Covering this site on the bacterial arabinose 5-phosphate isomerase KpsF meant matching a chemically mixed surface. Nonpolar side chains lay among acidic ones, and beside the helices ran long loops with backbone groups open to hydrogen bonding. Burying such a surface sheds water from both kinds of group, and the polar ones then need new partners. All structures and binding effects described here are computed predictions, not measurements.

Target sequence: MRLRDLMTRDLPSAAPDDTIGEAARKMVAGDVKALPVCAEGRLVGILTDWDVTRAVAASASPTTEPVARWMSEQPVAAPPDALLTDASELMAQYQIHHLPVVRDGMVEGMVHLDVDWNRLGEAGMPAPSFQSRI

Starting minibinder, 93 residues: MKLKEFKTFEELVEYLKKNEKYKELYEEGLEMAKEMFGGDENDPIVIMAAAIATYVVIQIENNPELRKKYSSNPLLLIAQVIAQFKKMYKKKQ

Here is the predicted structure of the unmutated complex.
Amino acid sequence: MRLRDLMTRDLPSAAPDDTIGEAARKMVAGDVKALPVCAEGRLVGILTDWDVTRAVAASASPTTEPVARWMSEQPVAAPPDALLTDASELMAQYQIHHLPVVRDGMVEGMVHLDVDWNRLGEAGMPAPSFQSRI
Amino acid sequence: MKLKEFKTFEELVEYLKKNEKYKELYEEGLEMAKEMFGGDENDPIVIMAAAIATYVVIQIENNPELRKKYSSNPLLLIAQVIAQFKKMYKKKQ
Repeated sequence: MRLRDLMTRDLPSAAPDDTIGEAARKMVAGDVKALPVCAEGRLVGILTDWDVTRAVAASASPTTEPVARWMSEQPVAAPPDALLTDASELMAQYQIHHLPVVRDGMVEGMVHLDVDWNRLGEAGMPAPSFQSRI
Repeated sequence: MKLKEFKTFEELVEYLKKNEKYKELYEEGLEMAKEMFGGDENDPIVIMAAAIATYVVIQIENNPELRKKYSSNPLLLIAQVIAQFKKMYKKKQ
């Protein structure tokens, strides 16, 4: 199983000089919690809903503050032919919630961490004796 | 719709092996767990990782609120749960 077989395609993206307000609207309209940030078609960063929240908490103006100021630069990315198991281990090891899938610097998709192990009990995990063996 | 709760881990594994709806998903989970742990399908840790991951997917798919929140791709969810289980298992050792 390779990332290209199940990655999310046709995602909204941000430009570095987009405002954080424009980025937030793209997240809402696209129902996504992160945007790849692209300059001239190439991945230059990632902006998350948490980054927008941090900007708001810092009293950043949503109509003037650029995405570039609040994005994570040089995000961890994987190629579309990476194994799903390798990418999932990478994401778990480094606590990566949004993994851009990139070919030749160009974003082809995203993989999102949907399940947090620490929250599995809230999802109706098996009886305590089963869980206690973990 | 509420899923059956399992009293033992063995009961869960037997259910997954025989359930026409989830058997194939469990077998995919076994293949992923073999890749991640380096064992075979008879290794208790491989079986445990696959069964836990498949059970989590079953809970999500049968809960409308969880289905809205989480990805619809069950193989991605399986891989994510196994990877996180492996991280926790290695930390314990």

In the starting model, the binder's fifth helix ran past target L84, S88, E89, L113 and W117. Its second helix met target T85, its third reached target L120 and M125, and the loop before the fifth lay along target D114. Each trial mutated the binder and was compared with the running best, initially this design.

Trial 1 made F9L and Q80L, and the model judged the binder less likely to bind. Position 9, in the first helix, lost its contact with target F130. In the fifth helix, Q80 had hydrogen-bonded to the backbone of target H112, D114 and V115, whereas leucine only packed against target S88, M91 and L113. The pose shifted. Losing those bonds may have contributed, but neither mutation was tested alone.

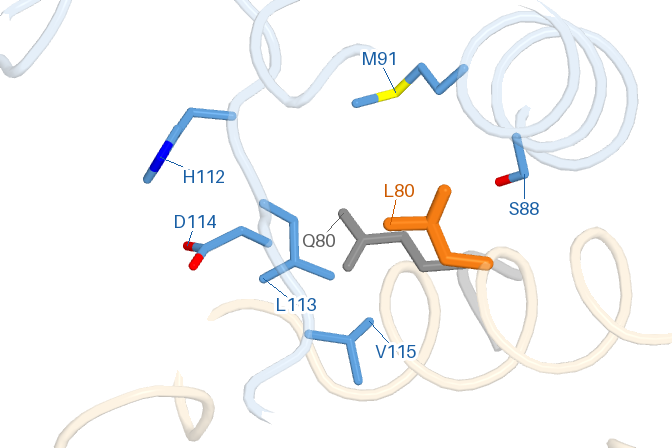
Q80L near target S88, M91 and H112 to V115, with the old side chain gray, the new one orange and target residues blue. These views use one predicted model apiece and draw its polar contacts as dashes; only those that persist from model to model count as bonds in the text.

Trial 2 paired L76K with A83V, making predicted binding far less likely. Both sat in the fifth helix, L76 against target V111 and A83 against target S88 and E89. The variant could not be placed with confidence. A charge on a nonpolar patch and a branched side chain in a tight space were both plausible causes.

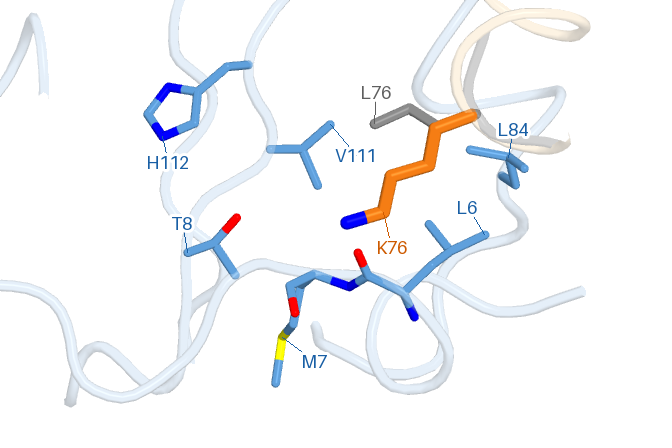
L76K laid onto the earlier pose, near target L6, L84 and V111.

Trial 3 combined F6L, A79L and Q84R; by the model, binding became much less likely. Loop residue F6 had no steady contact, while fifth-helix A79 and Q84 had rested on target L84 and W117, respectively. No reliable pose emerged, so crowding by the larger side chains was only a guess.

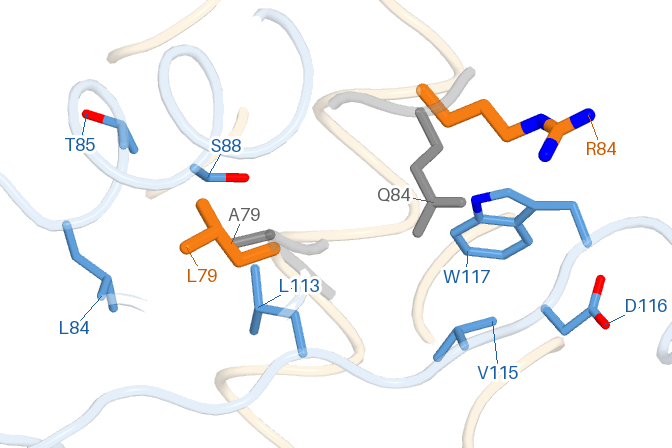
Q84R and A79L near target L84, S88 and W117.

With M36D, M48Q and S71Y in trial 4, the computed likelihood of binding fell sharply, and the pose was uncertain. Second-helix M36 had packed against target T85 and E89, where aspartate might repel the glutamate. Loop residue S71 had hydrogen-bonded to target D114, a close fit that tyrosine might not reproduce. M48 had made no steady contact.

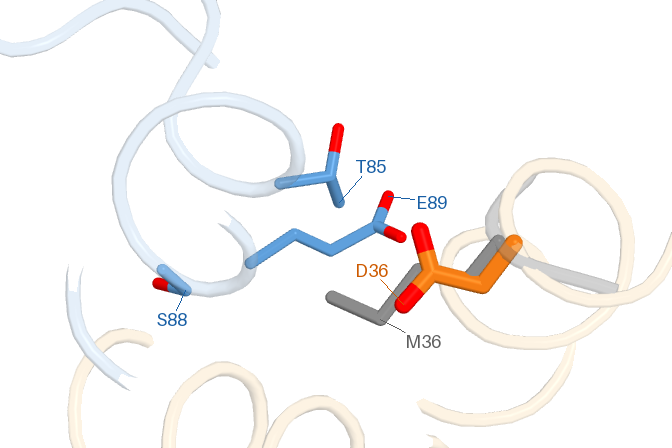
M36D laid onto the earlier pose, near target T85, S88 and E89.

Trial 5 introduced L12R, I52M, A83Q and F85V and was far less likely to bind, by the model. Third-helix I52 and fifth-helix F85 had both touched target W117, while L12 had no regular partner. With no dependable pose, lost packing on the tryptophan could not be separated from added bulk at position 83.

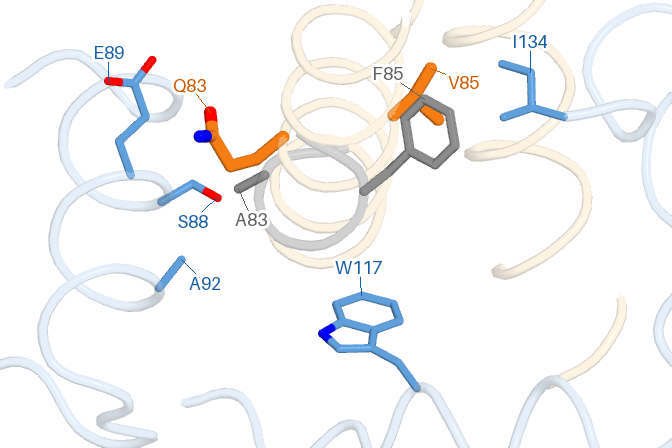
A83Q and F85V near target S88, E89, A92 and W117.

In trial 6, F9L, Y70M and Q80Y left the predicted likelihood of binding about the same. Contact with target F130 went again, and loop residue M70 only grazed target D114, where tyrosine had packed on D114 and V115. In a shifted pose, Y80 gave up glutamine's backbone bonds but lay against target M91, A92, L113 and W117 and hydrogen-bonded to target H97. Its ring and hydroxyl may have offset the losses. The starting design remained the running best.

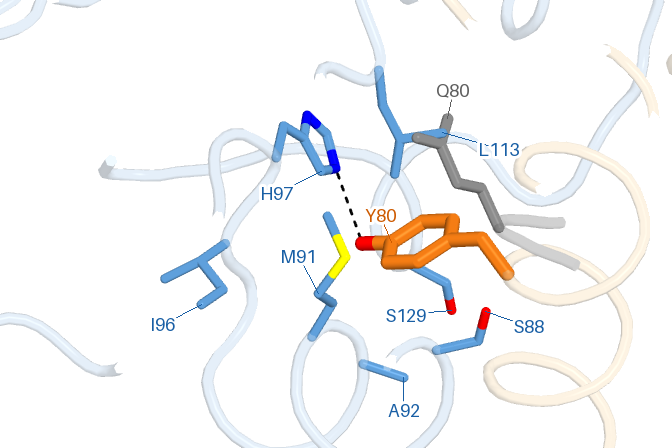
Q80Y near target M91, A92, H97 and L113.

Trial 7 tested L75A, A79V and Q80R, all in the fifth helix, and the model rated binding far less likely. The original residues had met target M1, L84 and the H112 to V115 backbone, respectively. The new placement was unreliable. Arginine can donate hydrogen bonds, but its length and charge may have fitted poorly here.

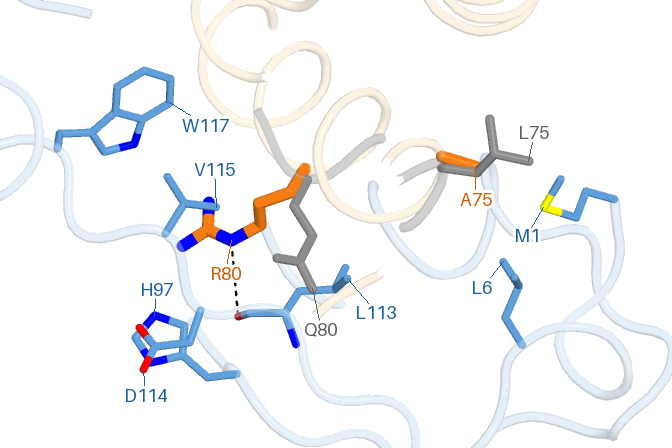
Q80R and L75A near target M1, L6, L113 and D114.

E35K, L75R, L77A and M88F, in trial 8, made the binder neither more nor less likely to bind in the model. Second-helix K35 still touched target T85, without glutamate's hydrogen bond. R75 kept the contact with target M1, F88 kept that with target W117, and position 77 remained marginal. Largely preserved packing could explain the tie, and nothing was carried forward.

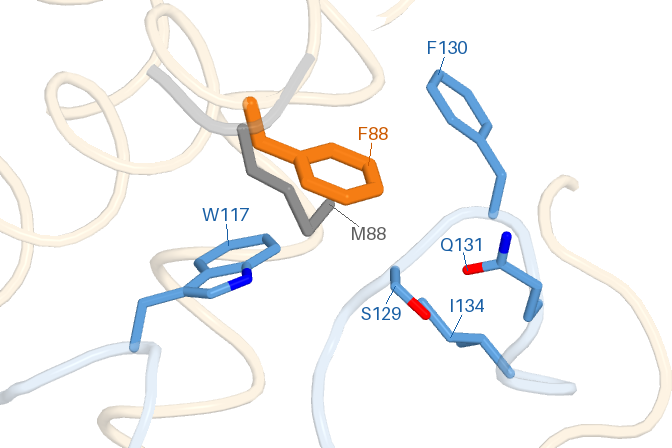
M88F near target W117, F130 and I134.

Trial 9 made L12M and L75I, and modelled binding became less likely. Position 12 still had no steady partner, while I75 kept target M1 and added target L6. The contacts did not explain the decline.

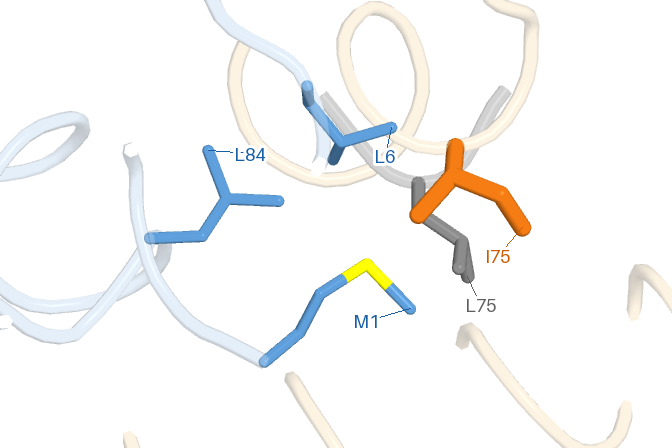
L75I near target M1, L6 and L84.

Trial 10 brought E35L and A83S, with a steep drop in the predicted likelihood of binding and no trustworthy pose. Leucine could not hydrogen-bond to target T85, though trial 8 had lost that bond without evident cost. This cast some suspicion on position 83, where even serine's hydroxyl might fit badly against target S88 and E89.

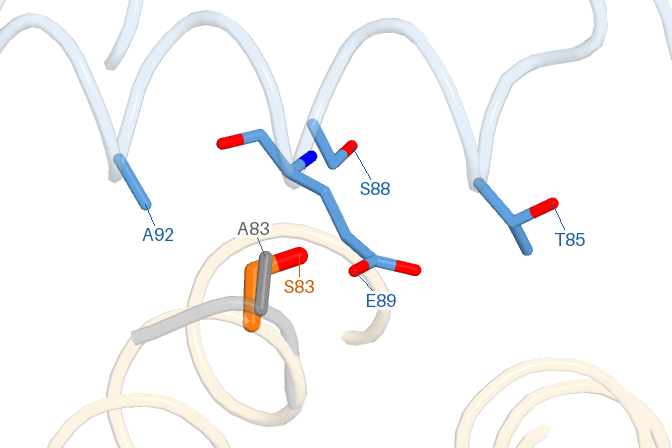
A83S near target T85, S88, E89 and A92.

Trial 11 combined I60V, L77Y, Q80R and A83I, which the model found much less likely to bind. I60 had no steady contact, and L77 had only brushed target D114 and V115. The complex was not confidently placed. As before, a design with a charge at 80 or more bulk at 83 fared badly, though neither was isolated.

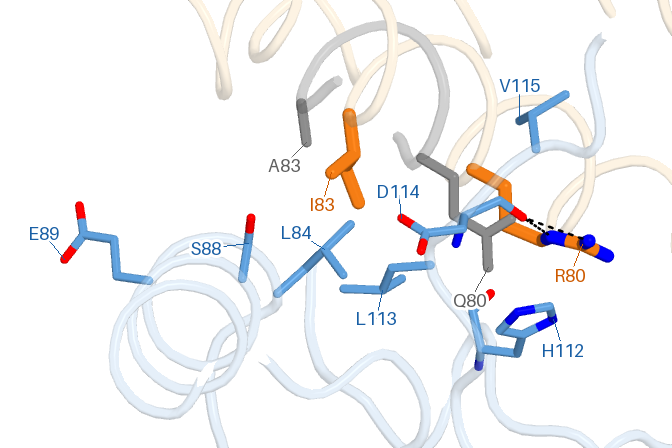
Q80R and A83I near target S88, E89, L113 and D114.

Trial 12 made L12K, M48E and V56Y, and the binder was more likely to bind, by the model. The pose shifted. Third-helix V56 had touched target L120 and M125; tyrosine also reached target V115, D116 and R119 and hydrogen-bonded to the D116 backbone. Positions 12 and 48, previously without partners, joined in: K12 packed on target P126, and E48 hydrogen-bonded to the backbone of target S129, F130 and Q131. Broader coverage of the target's loops probably helped, and all three mutations entered the running best.

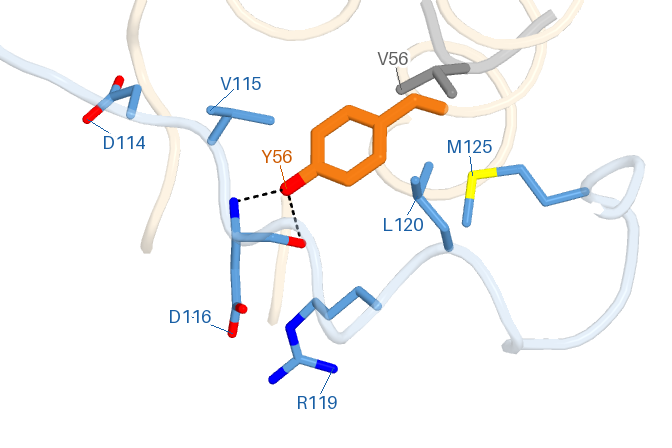
V56Y near target V115, D116, R119, L120 and M125.

After F37M, G39V and V81P in trial 13, predicted binding was far less likely, with no credible pose. The backbone of second-helix F37 had hydrogen-bonded to target R133, which loop residue G39 grazed, and V81 had packed on target V115. Proline lacks a backbone NH and may have disrupted the fifth helix.

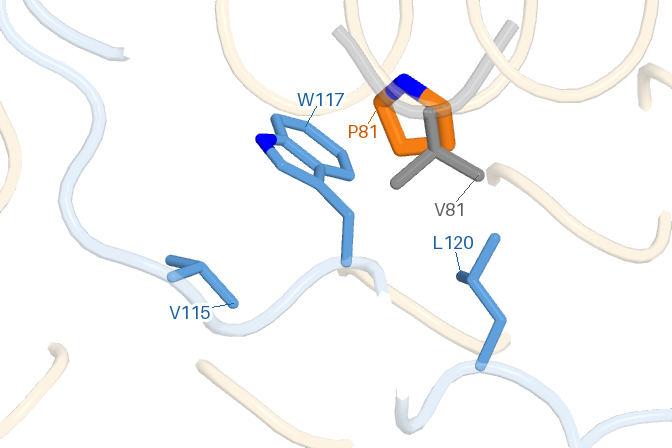
V81P near target V115, W117 and L120.

Trial 14 paired I52K with K69F, and the model considered binding more likely. Fourth-helix K69 had sat near the like charge of target R119. Phenylalanine instead packed on target R119 and L120, and its backbone hydrogen-bonded to that of target D116. K52 only skimmed target R133 and I134, giving up isoleucine's packing on target P126 and P128. As the pose moved, Y56 gained target W117 and E48 lost its hold on target S129. Replacing repulsion with packing was a plausible explanation, though untested alone. Both mutations were kept.

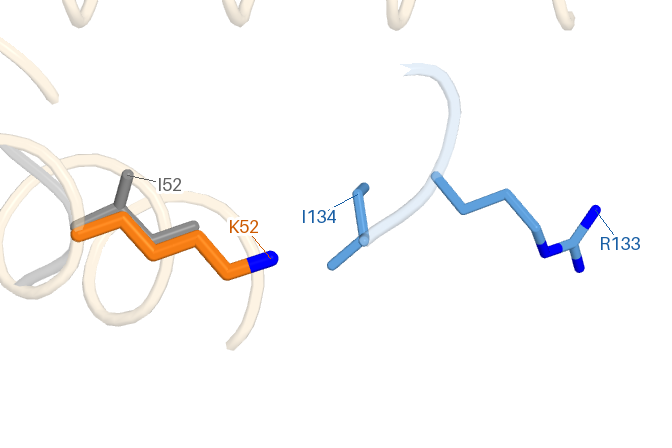
I52K near target R133 and I134, with the old binder laid onto the new pose.

Trial 15 tried L66F, Y70I, L76H and L77F and came out far less likely to bind in the model. Fourth-helix F66 lost leucine's contact with target L120 and lay along target A123 to M125. H76 exchanged target V111 and L113 for L6, F77 moved from target W117 to V115, and I70 also packed on V115. Binder F69 and S71 lost their backbone bonds to target D116 and D114, suggesting that the close fit along this loop had loosened.

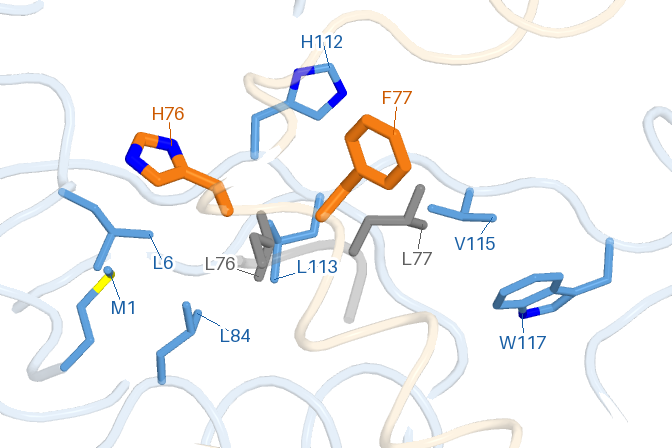
L76H and L77F near target L6, L113, V115 and W117.

With E48Q, Y56K, Q80D and K86F, trial 16 greatly lowered the computed likelihood of binding, and no pose was convincing. E48 by then had no steady contact. The other mutations removed the ring that lay on target W117 and M125, put a charge beside target L113, and eliminated a salt bridge to target E89. Any of these could have mattered.

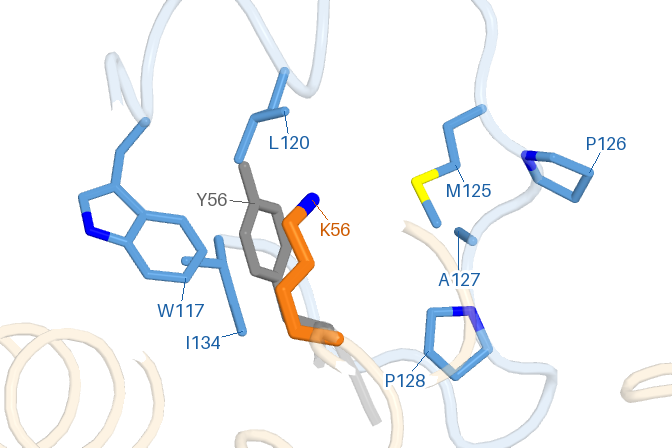
Y56K near target W117, L120, M125 and P128.

Trial 17 made E48M, K52P, L66H and L77I; the model put binding as much less likely. M48 gained target I134 and P52 gained target M125, but H66 traded target L120 and M125 for packing and a hydrogen bond with R119. In the shifted pose, I77 and Y56 both lost target W117. Lost nonpolar packing and a proline in the third helix may have outweighed the additions.

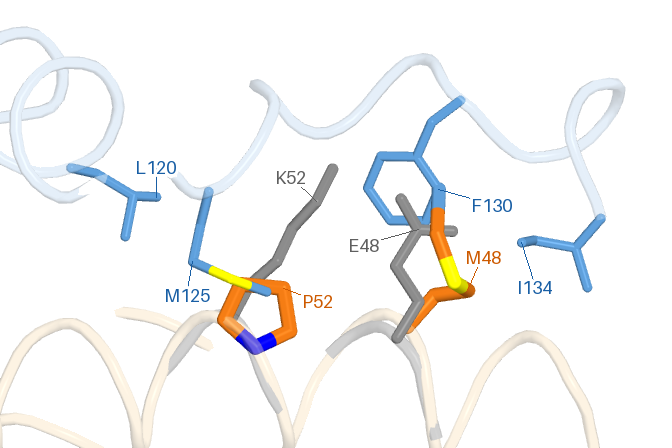
K52P and E48M near target L120, M125 and I134, with the old binder laid onto the new pose.

In trial 18, L3P and Q80Y left the binder about as likely to bind as before, by the model. Position 3, in a loop, had no steady contact either way. Q80, by now hydrogen-bonded to target S88, gave way to a tyrosine that bonded to target H97 and spread over target M91, A92, L113, W117 and P128, while binder L77 lost W117. The wider contact brought no clear gain, and neither mutation was kept.

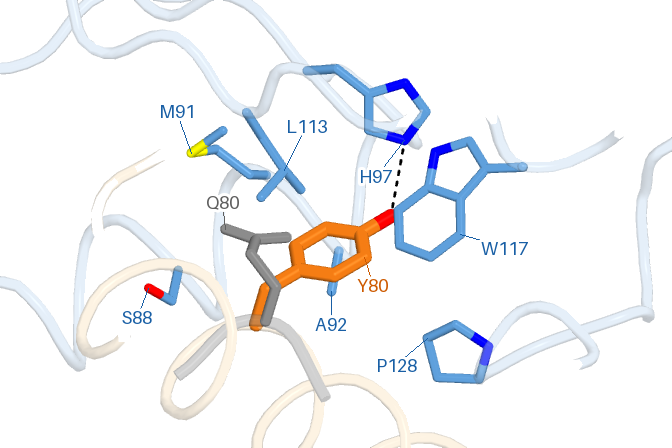
Q80Y near target M91, H97, L113, W117 and P128.

Trial 19 combined F9L, N73S, K87L and K92N, and predicted binding became more likely. Position 9 had no steady contact before or after, and loop position 73 still only brushed target L6. In the fifth helix, L87 lost lysine's hydrogen bond to the target A92 backbone, N92 grazed target F130, and the unchanged Q84 regained target W117. These small changes did not clearly explain the improvement. All four mutations were kept.

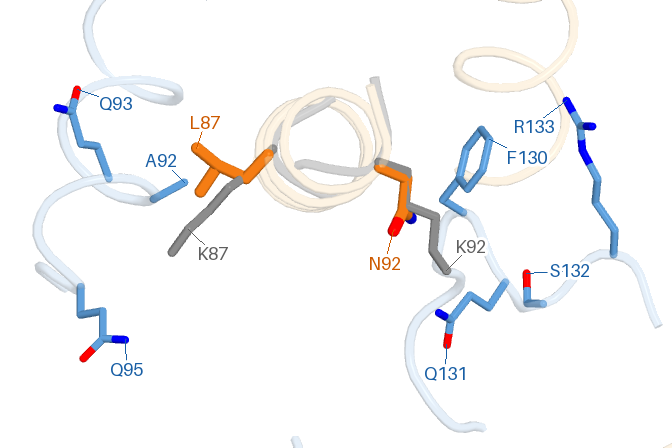
K87L and K92N near target A92, Q93 and F130.

The design from trial 19 was the overall best, carrying F9L, L12K, M48E, I52K, V56Y, K69F, N73S, K87L and K92N. By the model, it was far more likely to bind than the start, and its interface was confidently predicted.

Final sequence: MKLKEFKTLEEKVEYLKKNEKYKELYEEGLEMAKEMFGGDENDPIVIEAAAKATYYVIQIENNPELRKFYSSSPLLLIAQVIAQFKLMYKKNQ

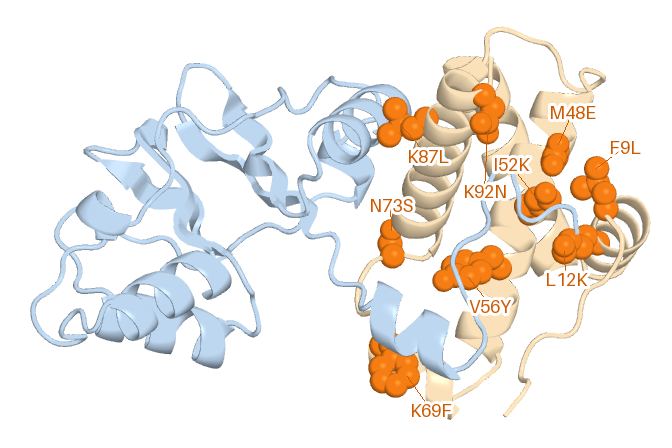
The whole final complex, with the target pale blue, the binder pale orange and side chains that differ from the start as orange spheres.

The predictions favored nonpolar packing edged with hydrogen bonds, although mutations always came in groups, so single-position preferences remain inferences. Binder Y56 laid an aromatic ring across target W117 and M125 to P128, with L77, V81 and Q84 also on the tryptophan. Hydrophobic I60, L66 and F69 covered target L120, and L76 met target L6, V111 and L113. The backbone of F69 and the small polar S71 and S72 bonded to the target's H112 to D116 stretch. At the target's helix, the favored designs kept alanine at binder positions 79 and 83, methionine at 36, and K86 paired with target E89. Position 80 accepted glutamine or tyrosine, both neutral and able to hydrogen-bond.

The predictions argued against charge at binder positions 36, 56, 76 and 80, anything larger than alanine at 79 or 83, and proline within the contacting helices. They also favored an uncharged aromatic side chain over lysine at binder position 69, facing target R119.